Q: What is the target?

A: A bacterial YbjN domain-containing protein, possibly just one domain of it. The binder is an antibody Fv.

Q: The target sequence is: MDSVRAQFEQLIDGSASEHNWVREEGHLVVSLPQGRRQQVDVEYFDHDGLPMVRFHTRIGSTRQIRSERLVFALELNWTLPHGAMAVHAETLAIVETMALAGARPEKVASVVVFLAEMADRYEKSFFGQDDY

The starting Fv is: VH: EVQLQESGPSLVKPSQTLSLTCSVTGDSVTSGEWSWIRKFPGNKLEYMGYIDDRDKITYHPSLKSRISITRDTSKNQYYLQLNSVTTEDTATYYCARGVLDYWGQGTSVTVSS VL: DIVLTQSPATLSVTPGDSVSLSCRASQSIWINLHWYQQKSHESPRLLIKYEILRASGIPSRFSGSGSGTDFTLSINSVETEDFGMYFCQQDYNEPFTFGGGTKLEIK

In silico complex, binder last:
């Protein structure tokens, strides 16, 4: 665990430097066009002895989303090249998991950027005119 | 499978109230969004409003003073009332669900003396 | 109100042609743009929701693209059953609005 995680943390540091992400404890801040920013959380867990990471980015509260857009989130999952939208603790988020062992910098960067871009895009769409 | 059917008068006199019913089968009016749309002569569509599963009701601002959308869960129906109609309310009226993925057949309403 | 401007107003084509229908929003509506087809004496039918997602039962010759303010419905190899009216609709901001429509007709 500690050795594999330490290697992965070095991979994340390198990716953050190369892509100009701001790295903070437990998350990455990804810069988007027009001065927009998105937080991508980094959560480690174990699956049957396999060290894993979960990248996830909050889209918004499920109490503030029109119900048909939650159905749309599930339908959208079918079309995504990465990740899936999921609900956790009344929060809609886009989530991707991967094993720490054998992780490649280009794959990690692809996932982090994709999650940030999609969360930003769907945060706007799901909360359009906000009457809540 | 989901089906929607509009019912109500085809002719209404000016200043009266237009009342329409949408009967729903294959789904519950207590879940999702239930809308009213109308199509004017000349192919202009107007989104009149909806009622959703959280009892949020939204109306087109130009209609807000005279429109009402309600539902009756025991009959699995929802309703449109449009008060003080004029000839400008002559249109085909549709009920529809969700992101308008199911529509009723439409009912033609003429407002005339 | 968000104005949706559809162009052209009429598009005359021969079956087998590929066409593009435009819908332009007066402000950004992100992906909250839906496309409908209405044939004579029929109710509207949802084709594409959220700019790109085909509704159930819609043939793959229909596709949507764009984002923000400029949206396109593409029909690859038009079939005779495709002639009729096409409307775009936004549900980003209330009041929800429709475009003025494009008539697709046989040349």
């Amino acid at each position: 665990m500690d050795s594999v995680r330490a290697q992965f943390e070095q991979l994340i540091d390198g990716s953050a430097s190369e892509h100009n992400w701001v790295r903070e404890e437990g998350h990455l801040v990804v810069s988007l066009p027009q001065g927009r920013r998105q937080q991508v959380d980094v959560e480690y867990f174990d699956h049957d002895g396999l060290p894993m990471v979960r990248f996830h980015t909050r889209i918004g509260s499920t109490r503030q989303i029109r119900s048909e857009r939650l159905v749309f989130a599930l339908e959208l999952n079918w079309t995504l090249p990465h990740g899936a939208m999921a609900v956790h603790a009344e929060t809609l988020a886009i989530v991707e998991t991967m094993a720490l062992a054998g992780a490649r910098p280009e794959k990690v960067a692809s996932v982090v950027v994709f999650l940030a871009e999609m969360a930003d895009r769907y945060e706007k769409s799901f909360f359009g005119q906000d009457d809540y | 499978e989901v089906q929607l059917q509009e019912s109500g008068p085809s002719l209404v006199k000016p200043s009266q109230t237009l009342s329409l019913t949408c009967s729903v089968t294959g789904d519950s009016v207590t879940s999702g969004e239930w809308s009213w749309i109308r199509k004017f002569p000349g192919n202009k569509l107007e989104y009149m409003g909806y009622i959703d599963d959280r009892d949020k009701i939204t109306y087109h601002p130009s209609l807000k003073s005279r429109i009402s959308i309600t539902r009756d869960t025991s009959k699995n129906q929802y309703y449109l009332q449009l008060n003080s109609v004029t000839t400008e309310d002559t249109a085909t009226y549709y009920c529809a669900r969700g992101v308008l993925d199911y529509w009723g057949q439409g009912t033609s309403v003429t407002v005339s003396s | 109100d968000i104005v949706l401007t559809q162009s052209p107003a009429t598009l005359s084509v021969t079956p087998g042609d590929s066409v593009s229908l435009s819908c332009r929003a007066s402000q950004s509506i992100w992906i909250n743009l839906h496309w409908y087809q209405q044939k004579s004496h029929e109710s509207p039918r949802l084709l594409i929701k959220y700019e790109i997602l085909r509704a159930s039962g819609i043939p793959s010759r229909f596709s949507g693209s764009g984002s923000g303010t400029d949206f396109t419905l593409s029909i690859n190899s038009v079939e005779t059953e495709d002639f009729g009216m096409y409307f775009c609709q936004q549900d980003y901001n209330e009041p929800f609005t429709f475009g003025g429509g494009t008539k697709l007709e046989i040349k």

Where do they meet?

A: On target helices and loops spanning roughly Thr62 to Glu75 and Arg121 to Asp131. Binder residues are marked HC (heavy chain) or LC (light chain), unmarked residues are the target's, and numbering is sequential along each chain. All structures and binding outcomes here are computed, not measured.

Q: Tighter or looser binding after HC Val99→Tyr, LC Glu51→Asp and LC Glu94→His?

A: Looser, by prediction. Originally HC Val99 in CDR-H3 rests against Glu68, LC Glu51 in CDR-L2 forms a salt bridge with Arg121, and LC Glu94 in CDR-L3 touches Gln129. The variant has no reliable docking arrangement, so its contacts are unknown. Tyrosine may be too bulky beside Glu68, but no mutation can be singled out.

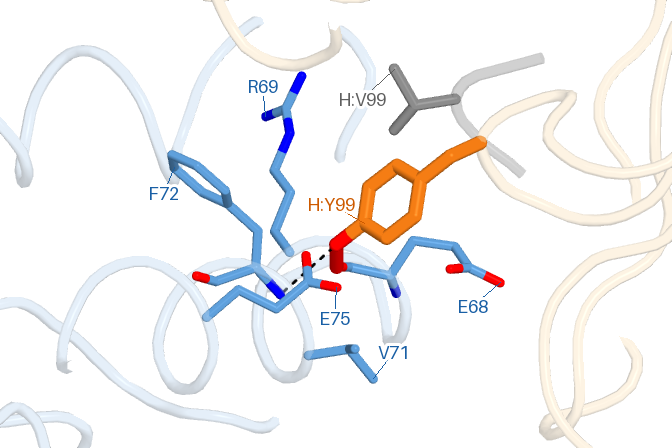
HC Val99→Tyr near Glu68, Arg69 and Phe72, with the old side chain gray, the new one orange and target residues blue. In every panel, a dashed line is a polar contact in that particular model; some don't hold up in repeat predictions, and the text doesn't count them.

Q: What do HC Tyr50→Phe and LC Glu94→Leu do to binding?

A: They strengthen predicted binding, and this becomes the working design. HC position 50 in CDR-H2 only grazes Arg66 with either ring. LC Leu94 gives up the Gln129 contact but removes a negative charge near Asp131, which plausibly relieves repulsion. LC Ile31 and LC Asn93 gain hydrogen bonds to Ser125 and Gln129 respectively, while LC Tyr92 loses its backbone bond to Gln129.

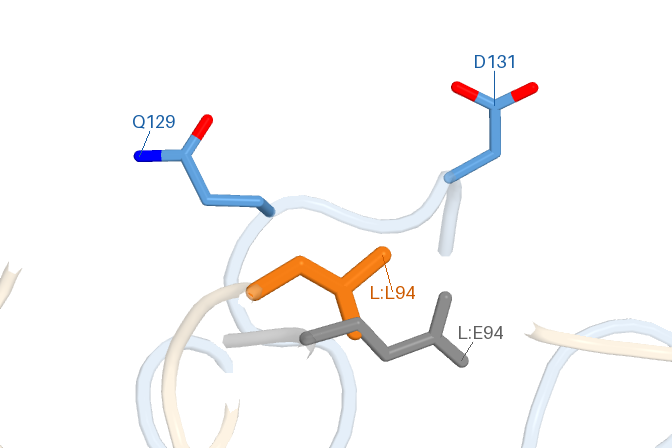
LC Glu94→Leu with Gln129 and Asp131.

Q: Is binding diminished in the variant with HC Thr58→Val and HC Leu100→Gly?

A: No, it is predicted to be enhanced, and both are kept. In CDR-H2, HC Val58 brushes Asp130 and Tyr132, where threonine made no lasting contact. HC position 100 in CDR-H3 engages the target in neither form. The benefit may be indirect: HC Phe50 now meets Tyr132, and LC Tyr92 and LC Leu94 form backbone hydrogen bonds with Gln129.

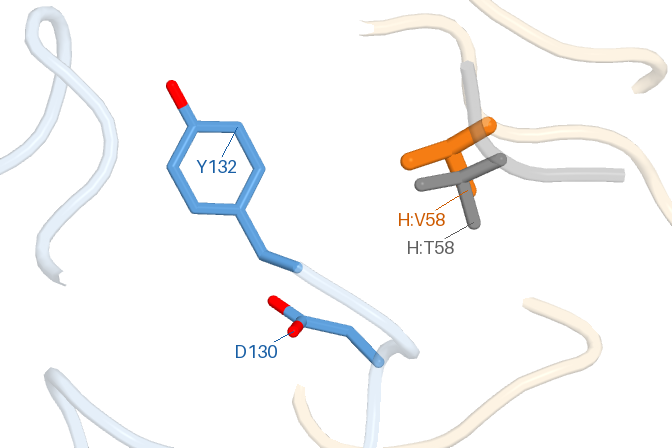
HC Thr58→Val with Asp130 and Tyr132.

Q: Do LC Lys49→Arg and LC Phe96→Leu improve binding?

A: No, they make predicted binding worse, so the working design stands. At LC framework position 49, arginine preserves the salt bridge to Glu75. In CDR-L3, however, LC Leu96 lacks the phenylalanine's contact with Asp130, and LC Leu94 loses its bond to Gln129. Removing the ring is the likelier cause.

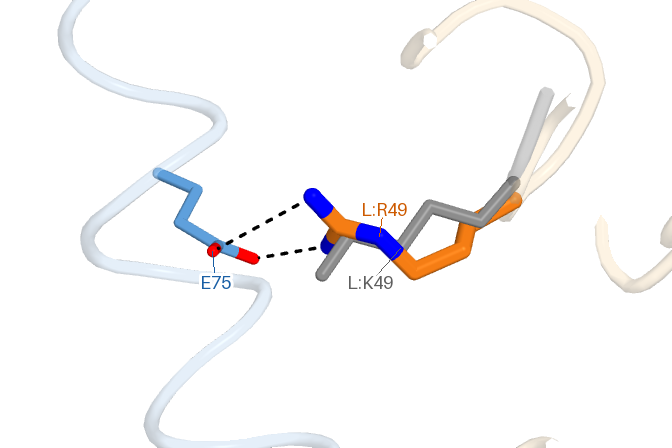
LC Lys49→Arg with Glu75.

Q: How would you describe the impact of HC Glu33→Lys and HC Gly98→Asn?

A: Strongly negative in the prediction, with no dependable complex emerging. HC Glu33 in CDR-H1 pairs with Arg66, and lysine would turn that attraction into repulsion. Asparagine also adds bulk in CDR-H3, where HC Gly98 skims Glu68. Either could contribute, and both are dropped.

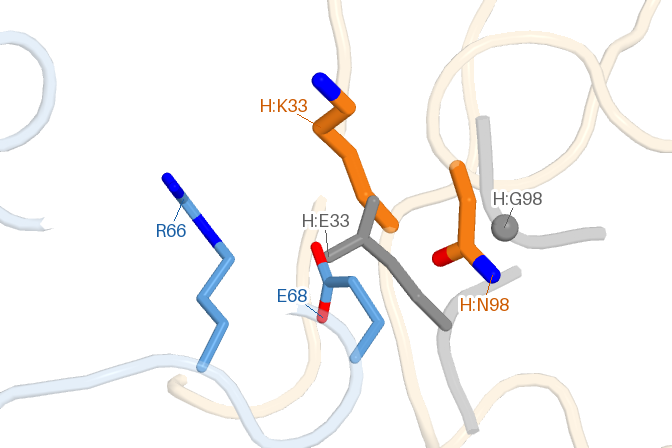
HC Glu33→Lys and HC Gly98→Asn with Arg66 and Glu68.

Q: Tighter or looser after LC Trp30→Tyr and LC Leu94→Glu?

A: Looser, as modelled, and neither is kept. In CDR-L1, tyrosine lies against Lys124 just as tryptophan does. In the working design LC Leu94 nestles against Asp130 and Asp131 and bonds to the Gln129 backbone. Glutamate loses all this and brings like charge near Asp130, the probable trouble.

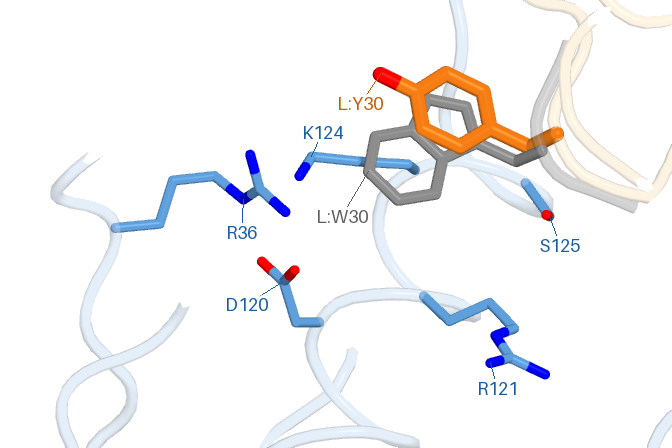
LC Trp30→Tyr near Arg121, Lys124 and Ser125.

Q: What do LC Asn93→Ile and LC Leu94→Asp do to binding?

A: They weaken predicted binding and are discarded. LC Ile93 in CDR-L3 has only a glancing contact with Gln129, which asparagine sits against. LC Asp94 trades the leucine's contacts for a negative charge beside Asp131, again suggesting repulsion. HC Phe50 and HC Asp52 also lose hold of Tyr132.

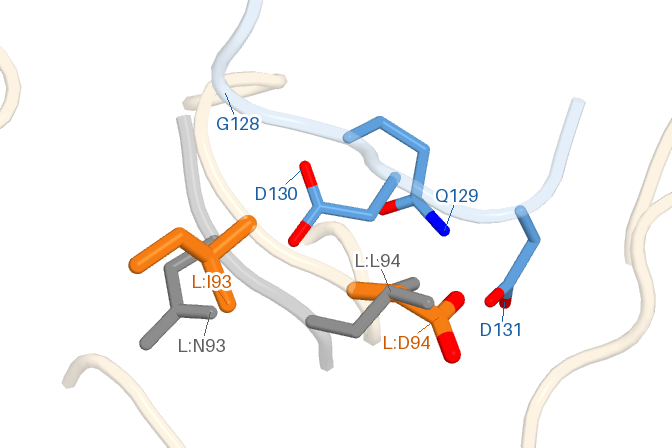
LC Leu94→Asp and LC Asn93→Ile with Gln129, Asp130 and Asp131.

Q: Is binding diminished with HC Val99→Ser, LC Trp30→Tyr and LC Asn93→Tyr?

A: No, the prediction has it enhanced, and all three enter the working design. HC Ser99 hydrogen-bonds to Glu68, a natural partner for a hydroxyl, where valine merely touches it. LC Tyr30 and LC Tyr93 keep the contacts with Lys124 and Gln129 respectively, and LC Tyr92 now leans on both. HC Asp101 also no longer sits close to Glu68. The serine is an appealing explanation, but it is not tested alone.

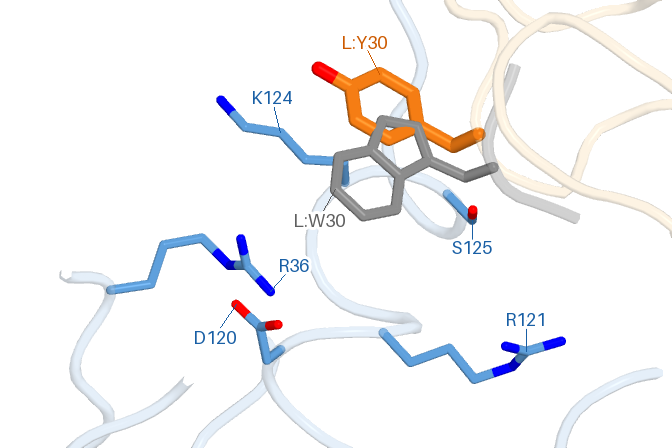
LC Trp30→Tyr with Lys124, Ser125 and nearby target residues.

Q: Do LC Ile31→Pro, LC Asn32→Thr and LC Phe96→Ser improve binding?

A: No, they make computed binding far worse and are rejected. In CDR-L1, LC Ile31 fits against Phe72, Tyr122 and Ser125, with a backbone hydrogen bond to the last. Proline, which has no backbone NH, retains only Tyr122. LC Thr32 loses the asparagine's hydrogen bonds to Ser125 and just grazes Arg69, while LC Ser96 lets go of Asp130. Several anchors seem to fail together.

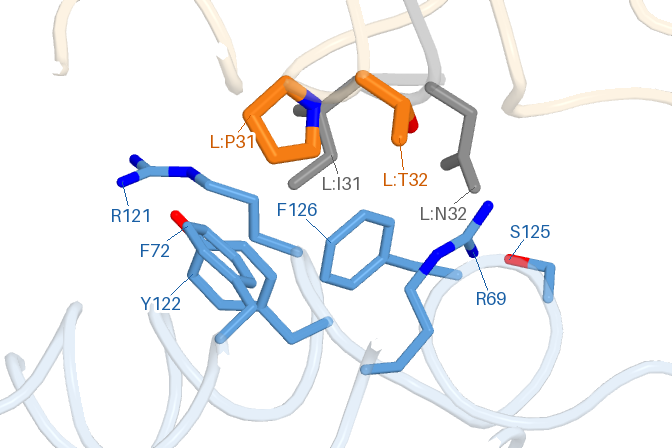
LC Ile31→Pro and LC Asn32→Thr with Arg69, Phe72, Tyr122 and Ser125.

Q: What is the impact of HC Phe50→Tyr, LC Tyr30→Glu, LC Tyr93→Asn and LC Leu94→Asp?

A: Negative, the prediction says, so the working design is unchanged. HC Tyr50 only brushes Arg66 and Tyr132, which phenylalanine contacts firmly. LC Glu30 still meets Lys124, without a salt bridge, and LC Asn93 still meets Gln129. LC Asp94 gains a hydrogen bond to the Asp131 backbone but sits near that residue's charge, and LC Asp91 loses its salt bridge to Arg69. These losses probably outweigh the gain.

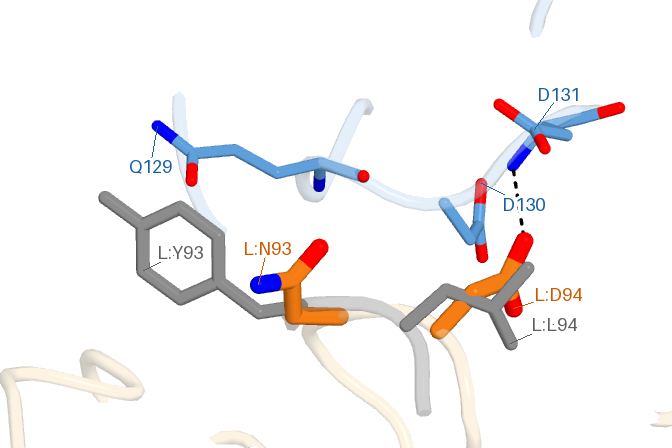
LC Leu94→Asp and LC Tyr93→Asn with Gln129, Asp130 and Asp131.

Q: Tighter or looser after HC Trp34→Arg and HC Asp101→Ser?

A: Neither, really; predicted binding is about the same, and the variant is not adopted. These CDR-H1 and CDR-H3 positions make no sustained target contact before or after, which fits the outcome. LC Leu53 loses a contact with Glu75 at little apparent cost.

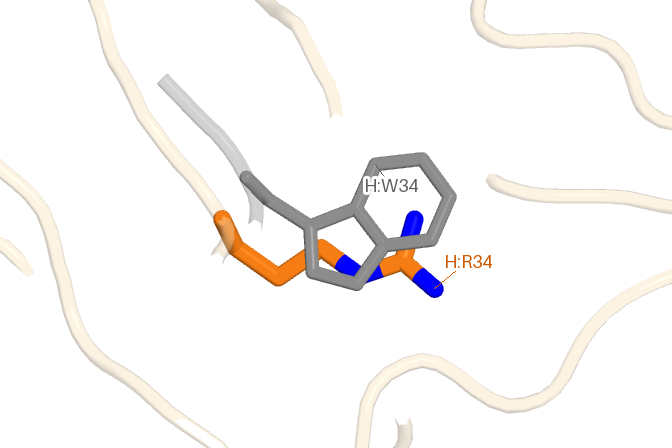
HC Trp34→Arg, with no target residue near enough to draw.

Q: What do LC Tyr30→Asn and LC Tyr92→Lys do to binding?

A: They are expected to weaken it, and are left behind. LC Tyr92 in CDR-L3 spreads across Lys124, Ser125, Gly128 and Gln129, and LC Tyr30 covers Lys124. Both replacements hydrogen-bond to the Lys124 backbone, and the lysine also to that of Phe127, but the packing disappears, as does the bond from LC Ile31 to Ser125. Surface fit seems to matter more here than added polar bonds.

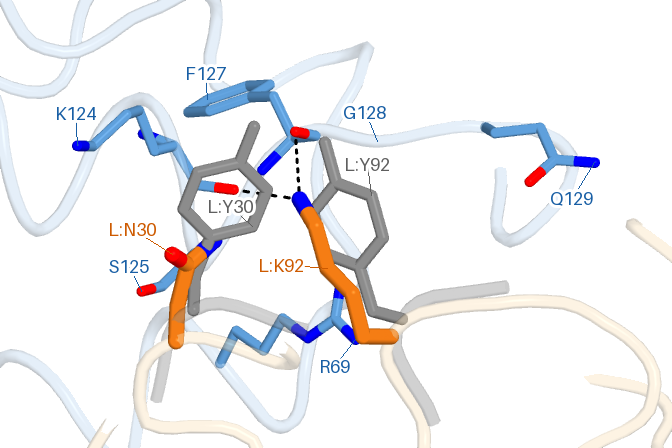
LC Tyr92→Lys and LC Tyr30→Asn with Lys124, Ser125, Phe127, Gly128 and Gln129.

Q: Is binding diminished with HC Trp34→Arg, LC Tyr30→Pro, LC Glu51→Ala and LC Tyr93→Gly?

A: No, modelled binding is enhanced, and all four join the working design. HC Arg34 makes no steady contact, and LC Pro30 keeps the packing against Lys124. LC Ala51 gives up the Arg121 salt bridge, LC Gly93 only skims Gln129 and Asp130, and LC Leu94 loses its bond to Gln129. The contacts do not explain the gain; proline and glycine may favor better loop shapes.

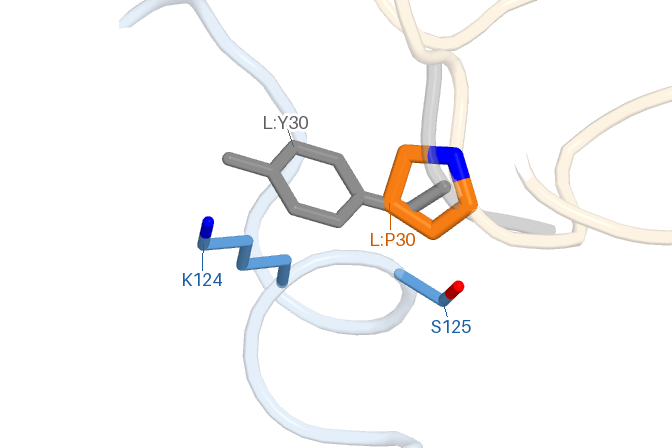
LC Tyr30→Pro with Lys124 and Ser125.

Q: Do LC Pro30→Leu and LC Asp91→Tyr improve binding?

A: No, predicted binding is much worse, with no trustworthy placement on the target, so neither is kept. LC Asp91 in CDR-L3 forms salt bridges with Arg66 and Arg69, which a bulky, neutral tyrosine cannot do. That is the likelier cause, though losing the proline against Lys124 may contribute.

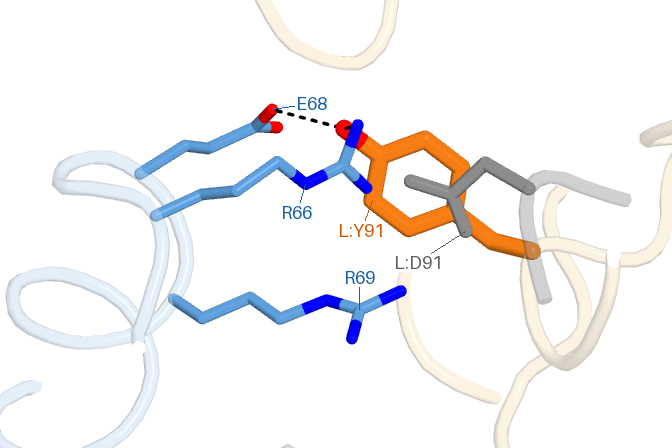
LC Asp91→Tyr with Arg66, Glu68 and Arg69.

Q: Which design is best overall?

A: The working design with HC Trp34→Arg, Tyr50→Phe, Thr58→Val, Val99→Ser and Leu100→Gly, and LC Trp30→Pro, Glu51→Ala, Asn93→Gly and Glu94→Leu. It is predicted to bind far better than the start, with a confidently modelled interface.

Its sequence is: VH: EVQLQESGPSLVKPSQTLSLTCSVTGDSVTSGERSWIRKFPGNKLEYMGFIDDRDKIVYHPSLKSRISITRDTSKNQYYLQLNSVTTEDTATYYCARGSGDYWGQGTSVTVSS VL: DIVLTQSPATLSVTPGDSVSLSCRASQSIPINLHWYQQKSHESPRLLIKYAILRASGIPSRFSGSGSGTDFTLSINSVETEDFGMYFCQQDYGLPFTFGGGTKLEIK

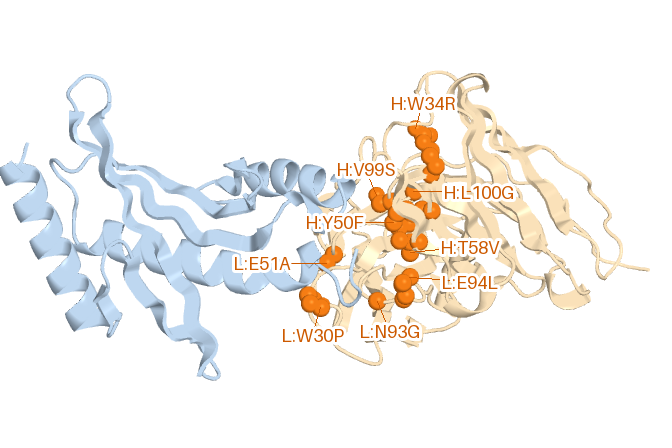
The whole final complex, with the target pale blue, the binder pale orange and side chains that differ from the start as orange spheres.

Q: What does this target want from a binder?

A: The predictions favor acids at HC 33, facing Arg66, and LC 91, facing Arg66 and Arg69, plus a positive side chain at LC 49 for Glu75. Beside Glu68, they favor a small hydrogen-bonding residue at HC 99. They favor hydrophobic LC Ile31 against Phe72 and Tyr122, the amide of LC Asn32 at Ser125, and the ring of LC Tyr92 over Lys124 to Gln129. Around Asp130 and Tyr132, they favor nonpolar LC Leu94, LC Phe96 and HC Phe50, while polar HC Asp52, HC Asp53 and HC Arg54 supply hydrogen bonds to Tyr132 and Ser67. LC positions 30 and 93 accept varied shapes, and the Arg121 salt bridge appears dispensable.

The predictions disfavor an acid at LC 94, removing the acids that face Arg66 and Arg69, and trading away the packing at LC 31, 92 or 96. Since every variant combines mutations, each preference remains an inference.